Biochemist: What surface does this 66-residue minibinder cover on its target, a bacterial YdhG-like domain-containing protein?

Target: MAQNTTQPTDQPVEQFLSGVEPERRREEAWRLVALIEEVTGASPVMWGTSIVGFGHHHYRYASGREGDWMNVGFSPRKAQMSVYGIQDHPGAESLLARLGPHTTGAGCVYVKRLDAVDEGVLRELVELAFQRGDHDATA

Starting binder: SKELMKMRMVITKAFKDDPAAYKKAVKALENGDYKEVIRIFKAAFGPPAAVFIPDFEQYLAEYQAQ

Modelled complex:
């Protein structure tokens, strides 16, 4: 039951990031922490074992399922960086079209090389994600 | 194949405590209905489905590239 619902944890983000491989992915993760902190003013918090999240909003599905989730976050993965919360907002589609190399999954955006995307566009996507309200989990 | 087994392992990990969702997700996988697998993840977890969907999508992409 509880393992199916990811929650904020007390694990220090620095401890998690220190173990990220390869070194390039670790460096990209720290760049994302700095970028998101600068844009949002929020501090990173671990969500589950592998997601670094920023901010907080309440979601409620039409089915009645509800809970709390981060506004924006990322998970450093070996093959690519998973970036959460930067899609499915008004204006996000046009920004993603200008972001540079990425693919869009069902729950996140995948970036293989952070240095290949437009940092300014990424900052705008993060700002949009962070302005998300308490009720926007429903379509 | 190896990729199909990896996709099933993601489903097993996600639904080890939910036999009904497990059976639905495995049946969808066996039928090649990958959108239904993702829908089942989202219905069960909401936004926290983000823990499982990237692994599933990676293995699916590898499977379809064969």
């Amino acid at each position: 039951m509880a393992q199916n619902t990811t929650q904020p944890t007390d694990q220090p983000v620095e401890q998690f990031l220190s173990g990220v491989e390869p070194e390039r992915r670790r460096e990209e993760a720290w760049r994302l922490v700095a970028l998101i902190e600068e844009v949002t003013g929020a501090s990173p918090v671990m969500w589950g074992t592998s997601i670094v999240g920023f901010g907080h909003h309440h979601y409620r599905y039409a089915s009645g399922r509800e809970g709390d989730w981060m506004n924006v976050g990322f998970s450093p993965r070996k093959a690519q960086m998973s970036v959460y919360g930067i899609q499915d907002h008004p204006g996000a589609e046009s920004l993603l079209a200008r972001l540079g190399p990425h693919t869009t999954g069902a729950g996140c955006v995948y970036v293989k090389r952070l240095d290949a995307v437009d940092e300014g566009v990424l900052r705008e996507l993060v700002e949009l994600a962070f302005q998300r309200g308490d009720h926007d989990a429903t379509a | 194949s190896k990729e199909l087994m990896k996709m099933r392992m993601v489903i097993t990990k996600a639904f080890k405590d939910d036999p009904a969702a497990y059976k639905k997700a495995v049946k969808a996988l066996e039928n090649g209905d990958y959108k239904e697998v993702i829908r089942i993840f989202k219905a069960a977890f909401g936004p926290p489905a983000a823990v499982f969907i990237p692994d599933f999508e990676q293995y699916l992409a590898e499977y379809q590239a064969q």

Structural biologist: It covers strands rich in aromatic residues and their neighboring loops, using its third and fourth helices. All structures and outcomes here are computed rather than measured, so real binding may differ. Mutations are always in the binder, and the residues they contact are the target's.

Biochemist: Ala14 in helix 1 has no steady partner, and Gln58 in helix 4 grazes target Arg77 and Ala79. Is predicted binding impaired by Ala14Tyr+Gln58Asp?

Structural biologist: Yes, impaired, so the start remains the running best. The variant cannot be placed reliably, leaving the cause unclear.

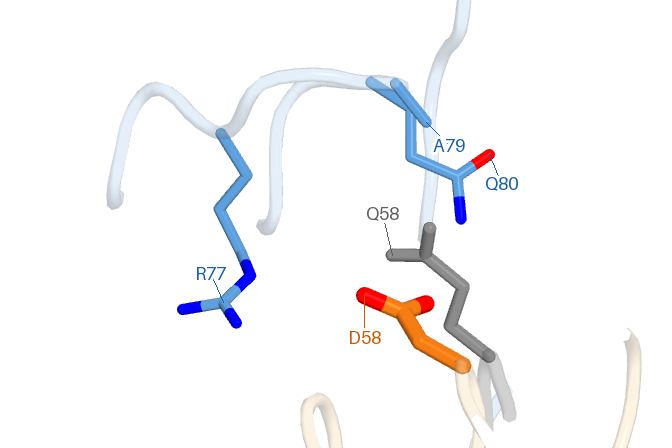
Gln58Asp near target Arg77, Ala79 and Gln80, with the old side chain gray, the new one orange and target residues blue. Dashes in these pictures mark polar contacts in a single prediction; only those that persist from model to model count as bonds in the text.

Biochemist: Loop residue Gly46 brushes target Tyr61 and Arg65, and Gln58 skims Arg77 and Ala79. Is Gly46Phe+Gln58Tyr predicted to be the better binder?

Structural biologist: No, predicted worse, with no dependable pose. The turn between helices may prefer glycine's flexibility.

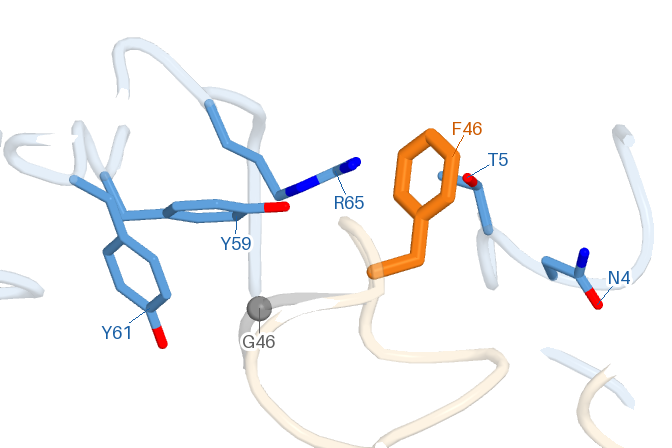
Gly46Phe, overlaid on the earlier pose, near target Tyr59, Tyr61 and Arg65.

Biochemist: Ala44's backbone hydrogen-bonds to target Arg65, Phe45 grazes Asn4, Tyr59 and Arg65, and Ala50 rests against Tyr84 with a backbone hydrogen bond. Is Ala44Ser+Phe45Tyr+Ala50Gly harmful or helpful to the modelled complex?

Structural biologist: Harmful, and the placement is uncertain. Glycine might loosen helix 4 while removing the methyl group against target Tyr84.

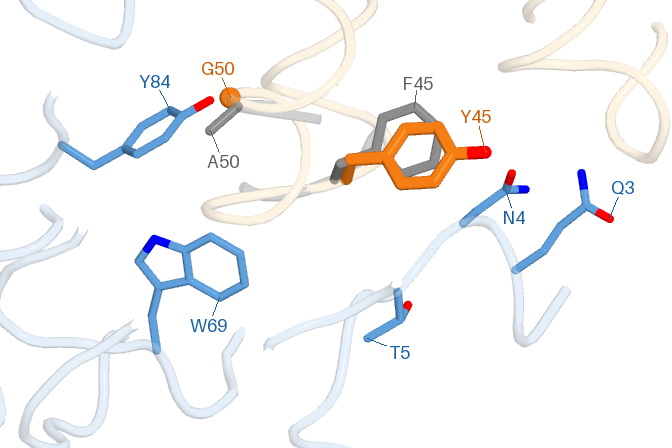
Phe45Tyr+Ala50Gly, overlaid on the earlier pose, near target Asn4, Trp69 and Tyr84.

Biochemist: Ala43's backbone bonds to target Arg65, and Pro47 lies against Tyr59, Tyr61 and Trp69. Glu57 touches Gly105 and hydrogen-bonds to Tyr110 and Ala106's backbone. True or false: Ala43Met+Pro47Val+Glu57Gln is expected to outperform the running best.

Structural biologist: False, it is expected to underperform, with no convincing pose. Losing proline's ring or glutamate's charge could be responsible.

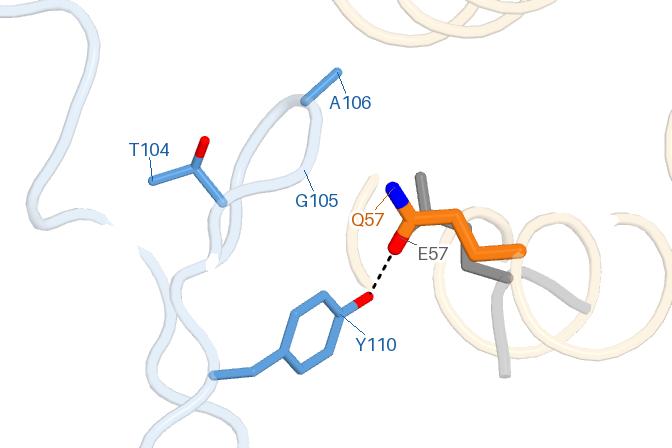
Glu57Gln near target Gly105, Ala106 and Tyr110.

Biochemist: Lys13 in helix 1 lacks a steady partner, Ala44's backbone bonds to target Arg65, and Pro48 meets Tyr59 and Trp69. Does Lys13Leu+Ala44Glu+Pro48Met retain less predicted affinity?

Structural biologist: Yes, less, and its position is unresolved. Flexible methionine may fit those aromatics less neatly than proline.

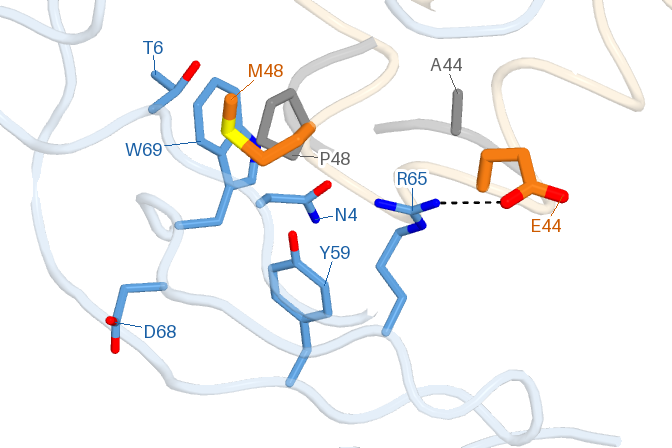
Pro48Met+Ala44Glu near target Tyr59, Arg65 and Trp69.

Biochemist: In helix 3, Ile38 touches target Ala106, while Ala43 and Ala44 make backbone bonds to Arg65. Is predicted binding impaired by Ile38Phe+Ala43Asp+Ala44Gln?

Structural biologist: No, it's about preserved, and the start stays. Those contacts persist, the bonds presumably because they need no particular side chain. Binder Ile53 also reaches Gly107, and Glu57 settles against Tyr110.

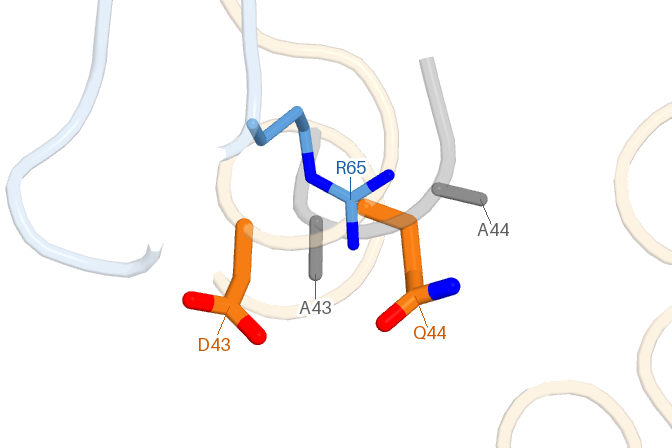
Ala43Asp+Ala44Gln beside target Arg65.

Biochemist: Lys13 has no regular contact, Val51 touches target Thr6, and Pro54 leans on Arg77 and Tyr110. Is Lys13Leu+Val51Phe+Pro54Asp predicted to be the better binder?

Structural biologist: Yes, predicted better, and it becomes the running best. Asp54 forms a salt bridge with target Arg77, hydrogen-bonds to Ser82 and Tyr84, and nestles against Tyr84 and Cys108. Phe51 meets target Ile51, while Leu13 has no partner. Binder Ala50 gains Gly107 but loses its bond to Tyr84. Aspartate plausibly satisfies polar groups that proline cannot, though its effect isn't isolated.

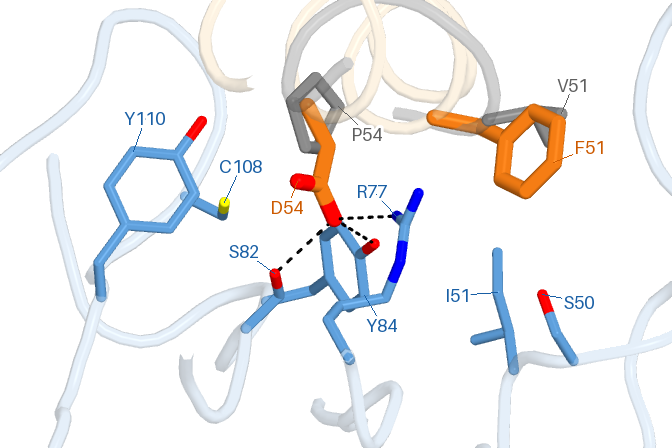
Pro54Asp+Val51Phe near target Ile51, Arg77, Ser82 and Tyr84.

Biochemist: Asp54 now holds that polar site, and Gly46 skims target Tyr61 and Arg65. Is Gly46Phe+Asp54Ser harmful or helpful to the modelled complex?

Structural biologist: Harmful. Ser54 bonds to target Tyr84 and, through its backbone, Tyr110, but loses Arg77 and Ser82. Phe46 adds a backbone bond to Tyr61, and Phe51 gains Thr6 and Tyr84. The missing charge may outweigh these gains, or Phe46 may strain the loop.

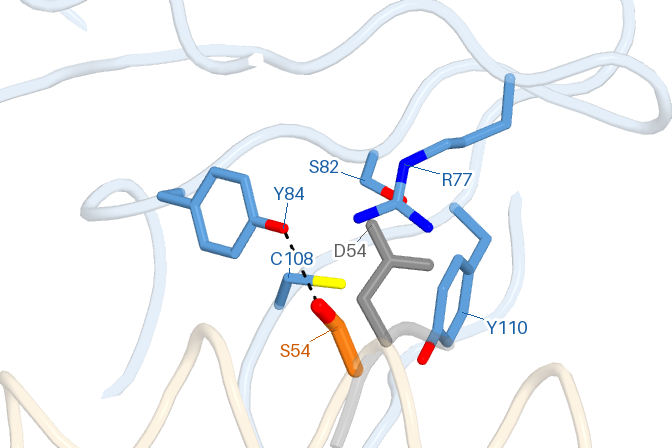
Asp54Ser near target Arg77, Ser82, Tyr84 and Tyr110.

Biochemist: Phe51 contacts target Ile51, and Gln58 now rests on Arg77. True or false: Phe51Val+Gln58Thr is expected to outperform the running best.

Structural biologist: True, by a large predicted margin, and both mutations carry forward. Val51 touches target Thr6, Ile51 and Trp69, while Thr58 only grazes Arg77. Compact valine seems to fit better, though threonine may contribute.

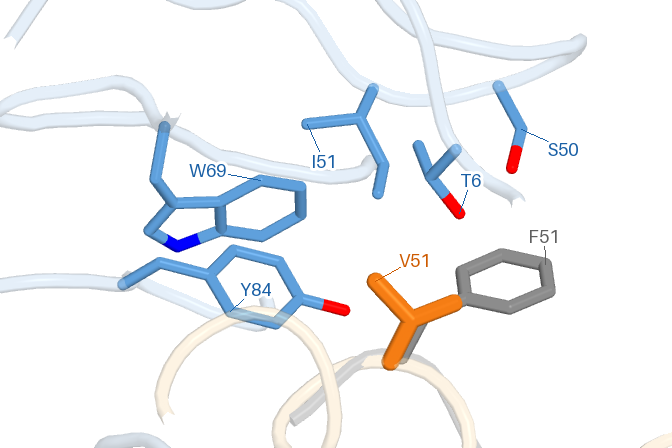
Phe51Val near target Thr6, Ile51 and Trp69.

Biochemist: Phe45 touches target Ala2 and Gln3, Pro48 meets Asn4, Tyr59 and Trp69, and Glu57 bonds to Ala106 and Tyr110. Does Phe45Asn+Pro48Asn+Glu57Lys retain less predicted affinity?

Structural biologist: Yes, far less, with no trustworthy placement. Lysine cannot accept glutamate's hydrogen bonds, and the asparagines remove nonpolar surface, so either change could hurt.

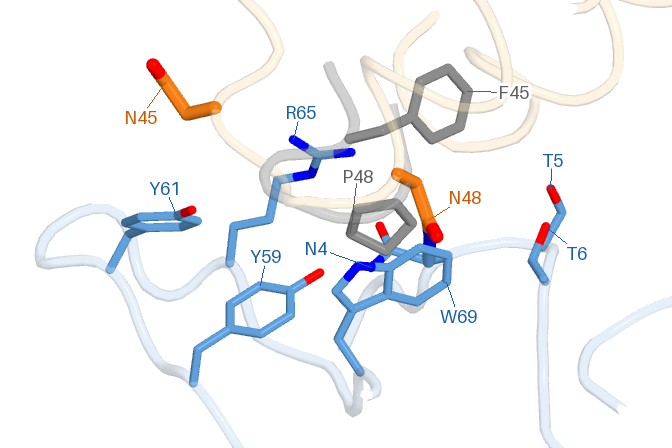
Pro48Asn+Phe45Asn near target Asn4, Tyr59 and Trp69.

Biochemist: Lys42 bonds to target Ala106's backbone, Val51 touches Thr6, Ile51 and Trp69, and Asp55 salt-bridges Arg77. Is predicted binding impaired by Lys42Tyr+Val51Phe+Asp55Ser?

Structural biologist: Yes, greatly. Tyr42 keeps the bond, but Phe51 touches target Thr5 and Ile51 without Trp69, and Ser55 offers Arg77 only a hydrogen bond. Lost charge pairing and a poorer nonpolar fit are likely causes.

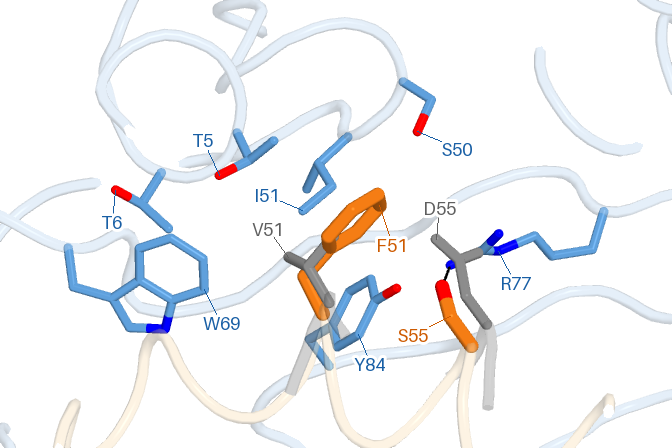
Val51Phe+Asp55Ser near target Ile51, Trp69 and Arg77.

Biochemist: Ala50 sits against target Tyr84 and Gly107, Asp54 engages Arg77, Ser82 and Tyr84, and Glu57 holds Ala106 and Tyr110. Is Ala50Gly+Asp54Asn+Glu57Asp predicted to be the better binder?

Structural biologist: No, predicted far worse, without a settled pose. These modest changes remove a methyl group, a charge and some reach, which may add up.

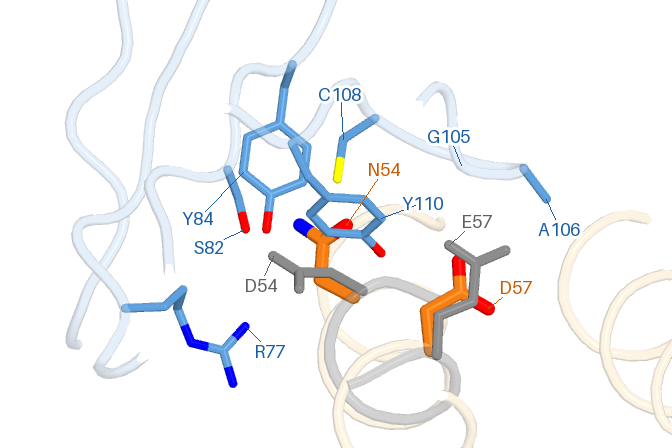
Asp54Asn+Glu57Asp, overlaid on the earlier pose, near target Arg77, Ala106 and Tyr110.

Biochemist: Ala43's backbone bonds to target Arg65, Pro48 meets Asn4, Tyr59 and Trp69, and Asp54 pairs with Arg77. Is Ala43Asn+Pro48Ser+Asp54Glu harmful or helpful to the modelled complex?

Structural biologist: Very harmful, although Glu54 keeps the salt bridge and hydrogen bonds, and Ser48 bonds to target Tyr59. Asn43 loses the Arg65 bond, Asp55 its salt bridge, Pro47 its Tyr61 contact and Val51 its Ile51 contact. The longer acid or missing proline may shift helix 4.

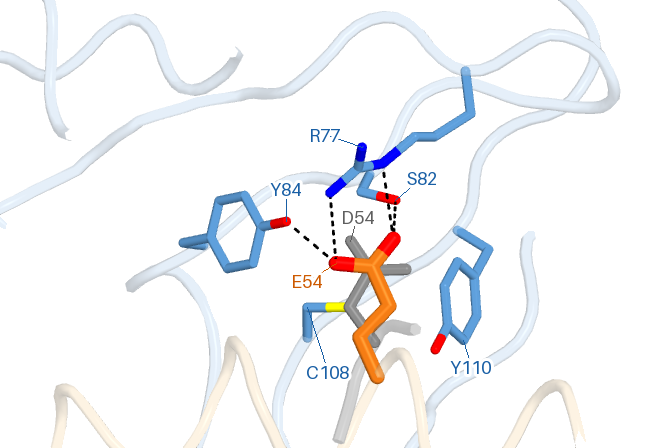
Asp54Glu near target Arg77, Ser82 and Tyr84.

Biochemist: Pro48 and Val51 both contact target Trp69, and Glu57 reaches Gly105, Ala106 and Tyr110. True or false: Pro48Leu+Val51Ala+Glu57Asp is expected to outperform the running best.

Structural biologist: False, it is expected to fall far short, and no reliable arrangement emerges. Alanine and aspartate may be too short for those contacts.

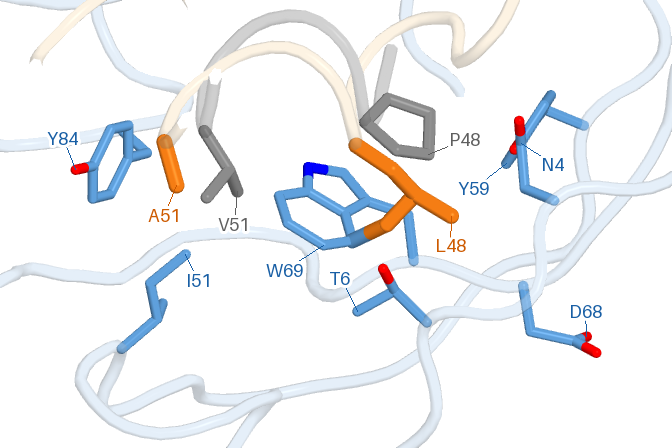
Pro48Leu+Val51Ala near target Ile51, Tyr59 and Trp69.

Biochemist: Phe45 lies along the target's N-terminus, Val51 against Thr6, Ile51 and Trp69, and Asp54 in the polar site. Does Phe45Val+Val51Met+Asp54Trp retain less predicted affinity?

Structural biologist: Yes, far less. The pose is uncertain, but bulky, neutral tryptophan seems ill suited to aspartate's site.

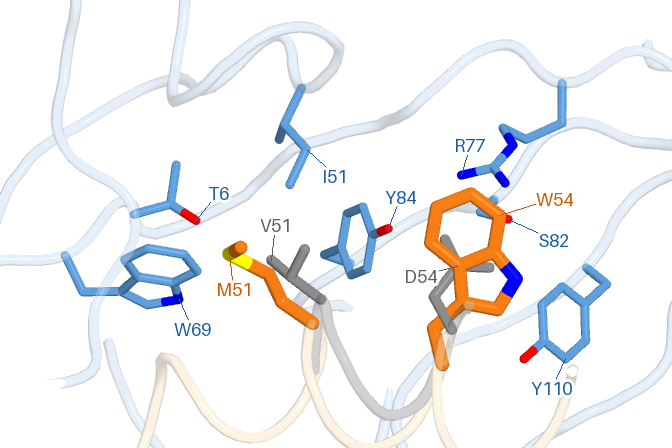
Asp54Trp+Val51Met near target Ile51, Trp69, Arg77 and Tyr84.

Biochemist: Ala50 abuts target Tyr84 and Gly107, while Asp54 and Asp55 both pair with Arg77. Is predicted binding impaired by Ala50Leu+Asp54Asn+Asp55Trp?

Structural biologist: Yes, severely, with no clear placement. Removing both acids probably costs the attraction to target Arg77, and leucine may crowd Tyr84.

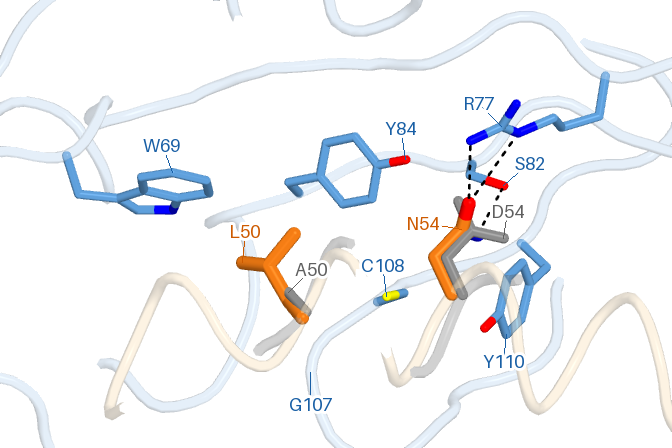
Asp54Asn+Ala50Leu near target Arg77, Tyr84 and Gly107.

Biochemist: Ala44's backbone bonds to target Arg65, and Pro47 and Pro48 lie against Tyr59 and Trp69. Is Ala44Tyr+Pro47Tyr+Pro48Val predicted to be the better binder?

Structural biologist: No, predicted far worse. Tyr44 keeps its bond, and Tyr47 extends to target His57, His135 and Ala137. However, Val48 lacks the Tyr59 contact, Val51 loses Trp69, and Asp54 no longer nestles against Tyr84. The added bulk may unseat the helix despite making new contacts.

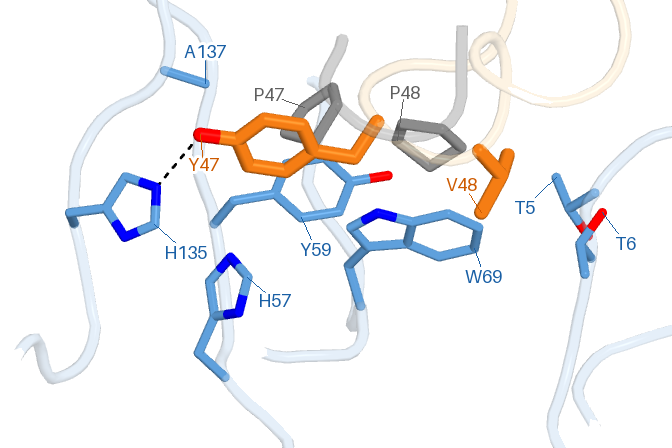
Pro47Tyr+Pro48Val near target Tyr59, Trp69 and His135.

Biochemist: Leu13 in helix 1, Asp17 in a loop and Ala20 in helix 2 have no steady target contacts. Is Leu13Lys+Asp17Asn+Ala20Lys harmful or helpful to the modelled complex?

Structural biologist: Helpful, and it becomes the running best. Lys13 just brushes target Asn4, and the others remain without partners. Binder Lys42 gains a backbone bond to Tyr61, and Phe45 and Pro48 reach Thr5, while Pro47 loses Tyr61 and Pro48 loses Asn4. The contacts don't clearly explain the gain; the more positive charge might matter.

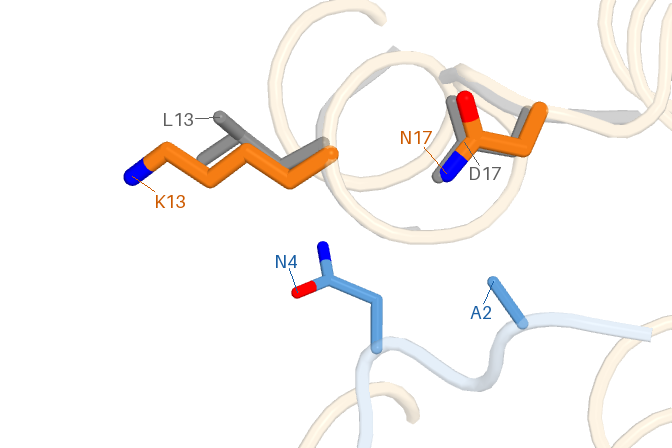
Asp17Asn+Leu13Lys with target Ala2 and Asn4.

Biochemist: Lys13 grazes target Asn4, Ala50 meets Tyr84 and Gly107, and Glu57 bonds to Ala106 and Tyr110. True or false: Lys13Leu+Ala50Thr+Glu57Ile is expected to outperform the running best.

Structural biologist: False, it is expected to do far worse. Ile57 scarcely reaches target Tyr110, Thr50 loses Tyr84, and binder Lys42 leaves Ala106 for a salt bridge with Asp88. Losing the hydrogen bonds to the Ala106 loop is a likely contributor.

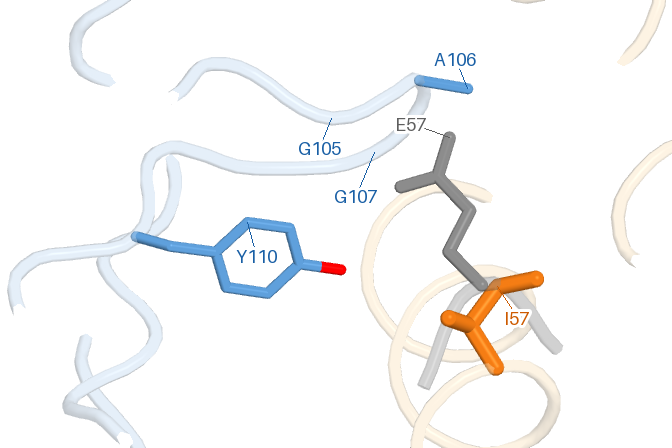
Glu57Ile near target Gly105, Ala106 and Tyr110.

Biochemist: Which design is best overall?

Structural biologist: The one differing from the start by Asp17Asn+Ala20Lys+Pro54Asp+Gln58Thr. It is predicted to bind far better, with a confidently modelled interface.

Final binder: SKELMKMRMVITKAFKNDPKAYKKAVKALENGDYKEVIRIFKAAFGPPAAVFIDDFETYLAEYQAQ

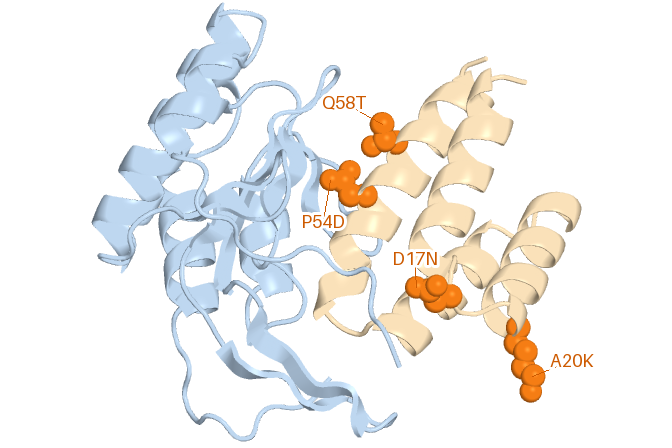
The final complex, target pale blue and binder pale orange, with side chains that differ from the start as orange spheres.

Biochemist: What does this target want from a binder?

Structural biologist: The predictions favor acids along helix 4: Asp54 for target Arg77, Ser82 and Tyr84, Asp55 for Arg77, and Glu57 for Tyr110 and Ala106's backbone. They favor compact nonpolar residues earlier in that helix: Pro47 and Pro48 against target Tyr59 and Trp69, Ala50 against Tyr84 and Gly107, and Val51 against Ile51 and Trp69. In helix 3, Ile38 and Lys42 hold target Ala106, while position 44 reaches Arg65 through its backbone and tolerates some variation.

Because mutations come in groups, individual preferences remain inferences. Still, the predictions argue against neutralizing or resizing those acids, replacing the paired prolines, or adding bulk against the aromatic patch merely to gain contacts.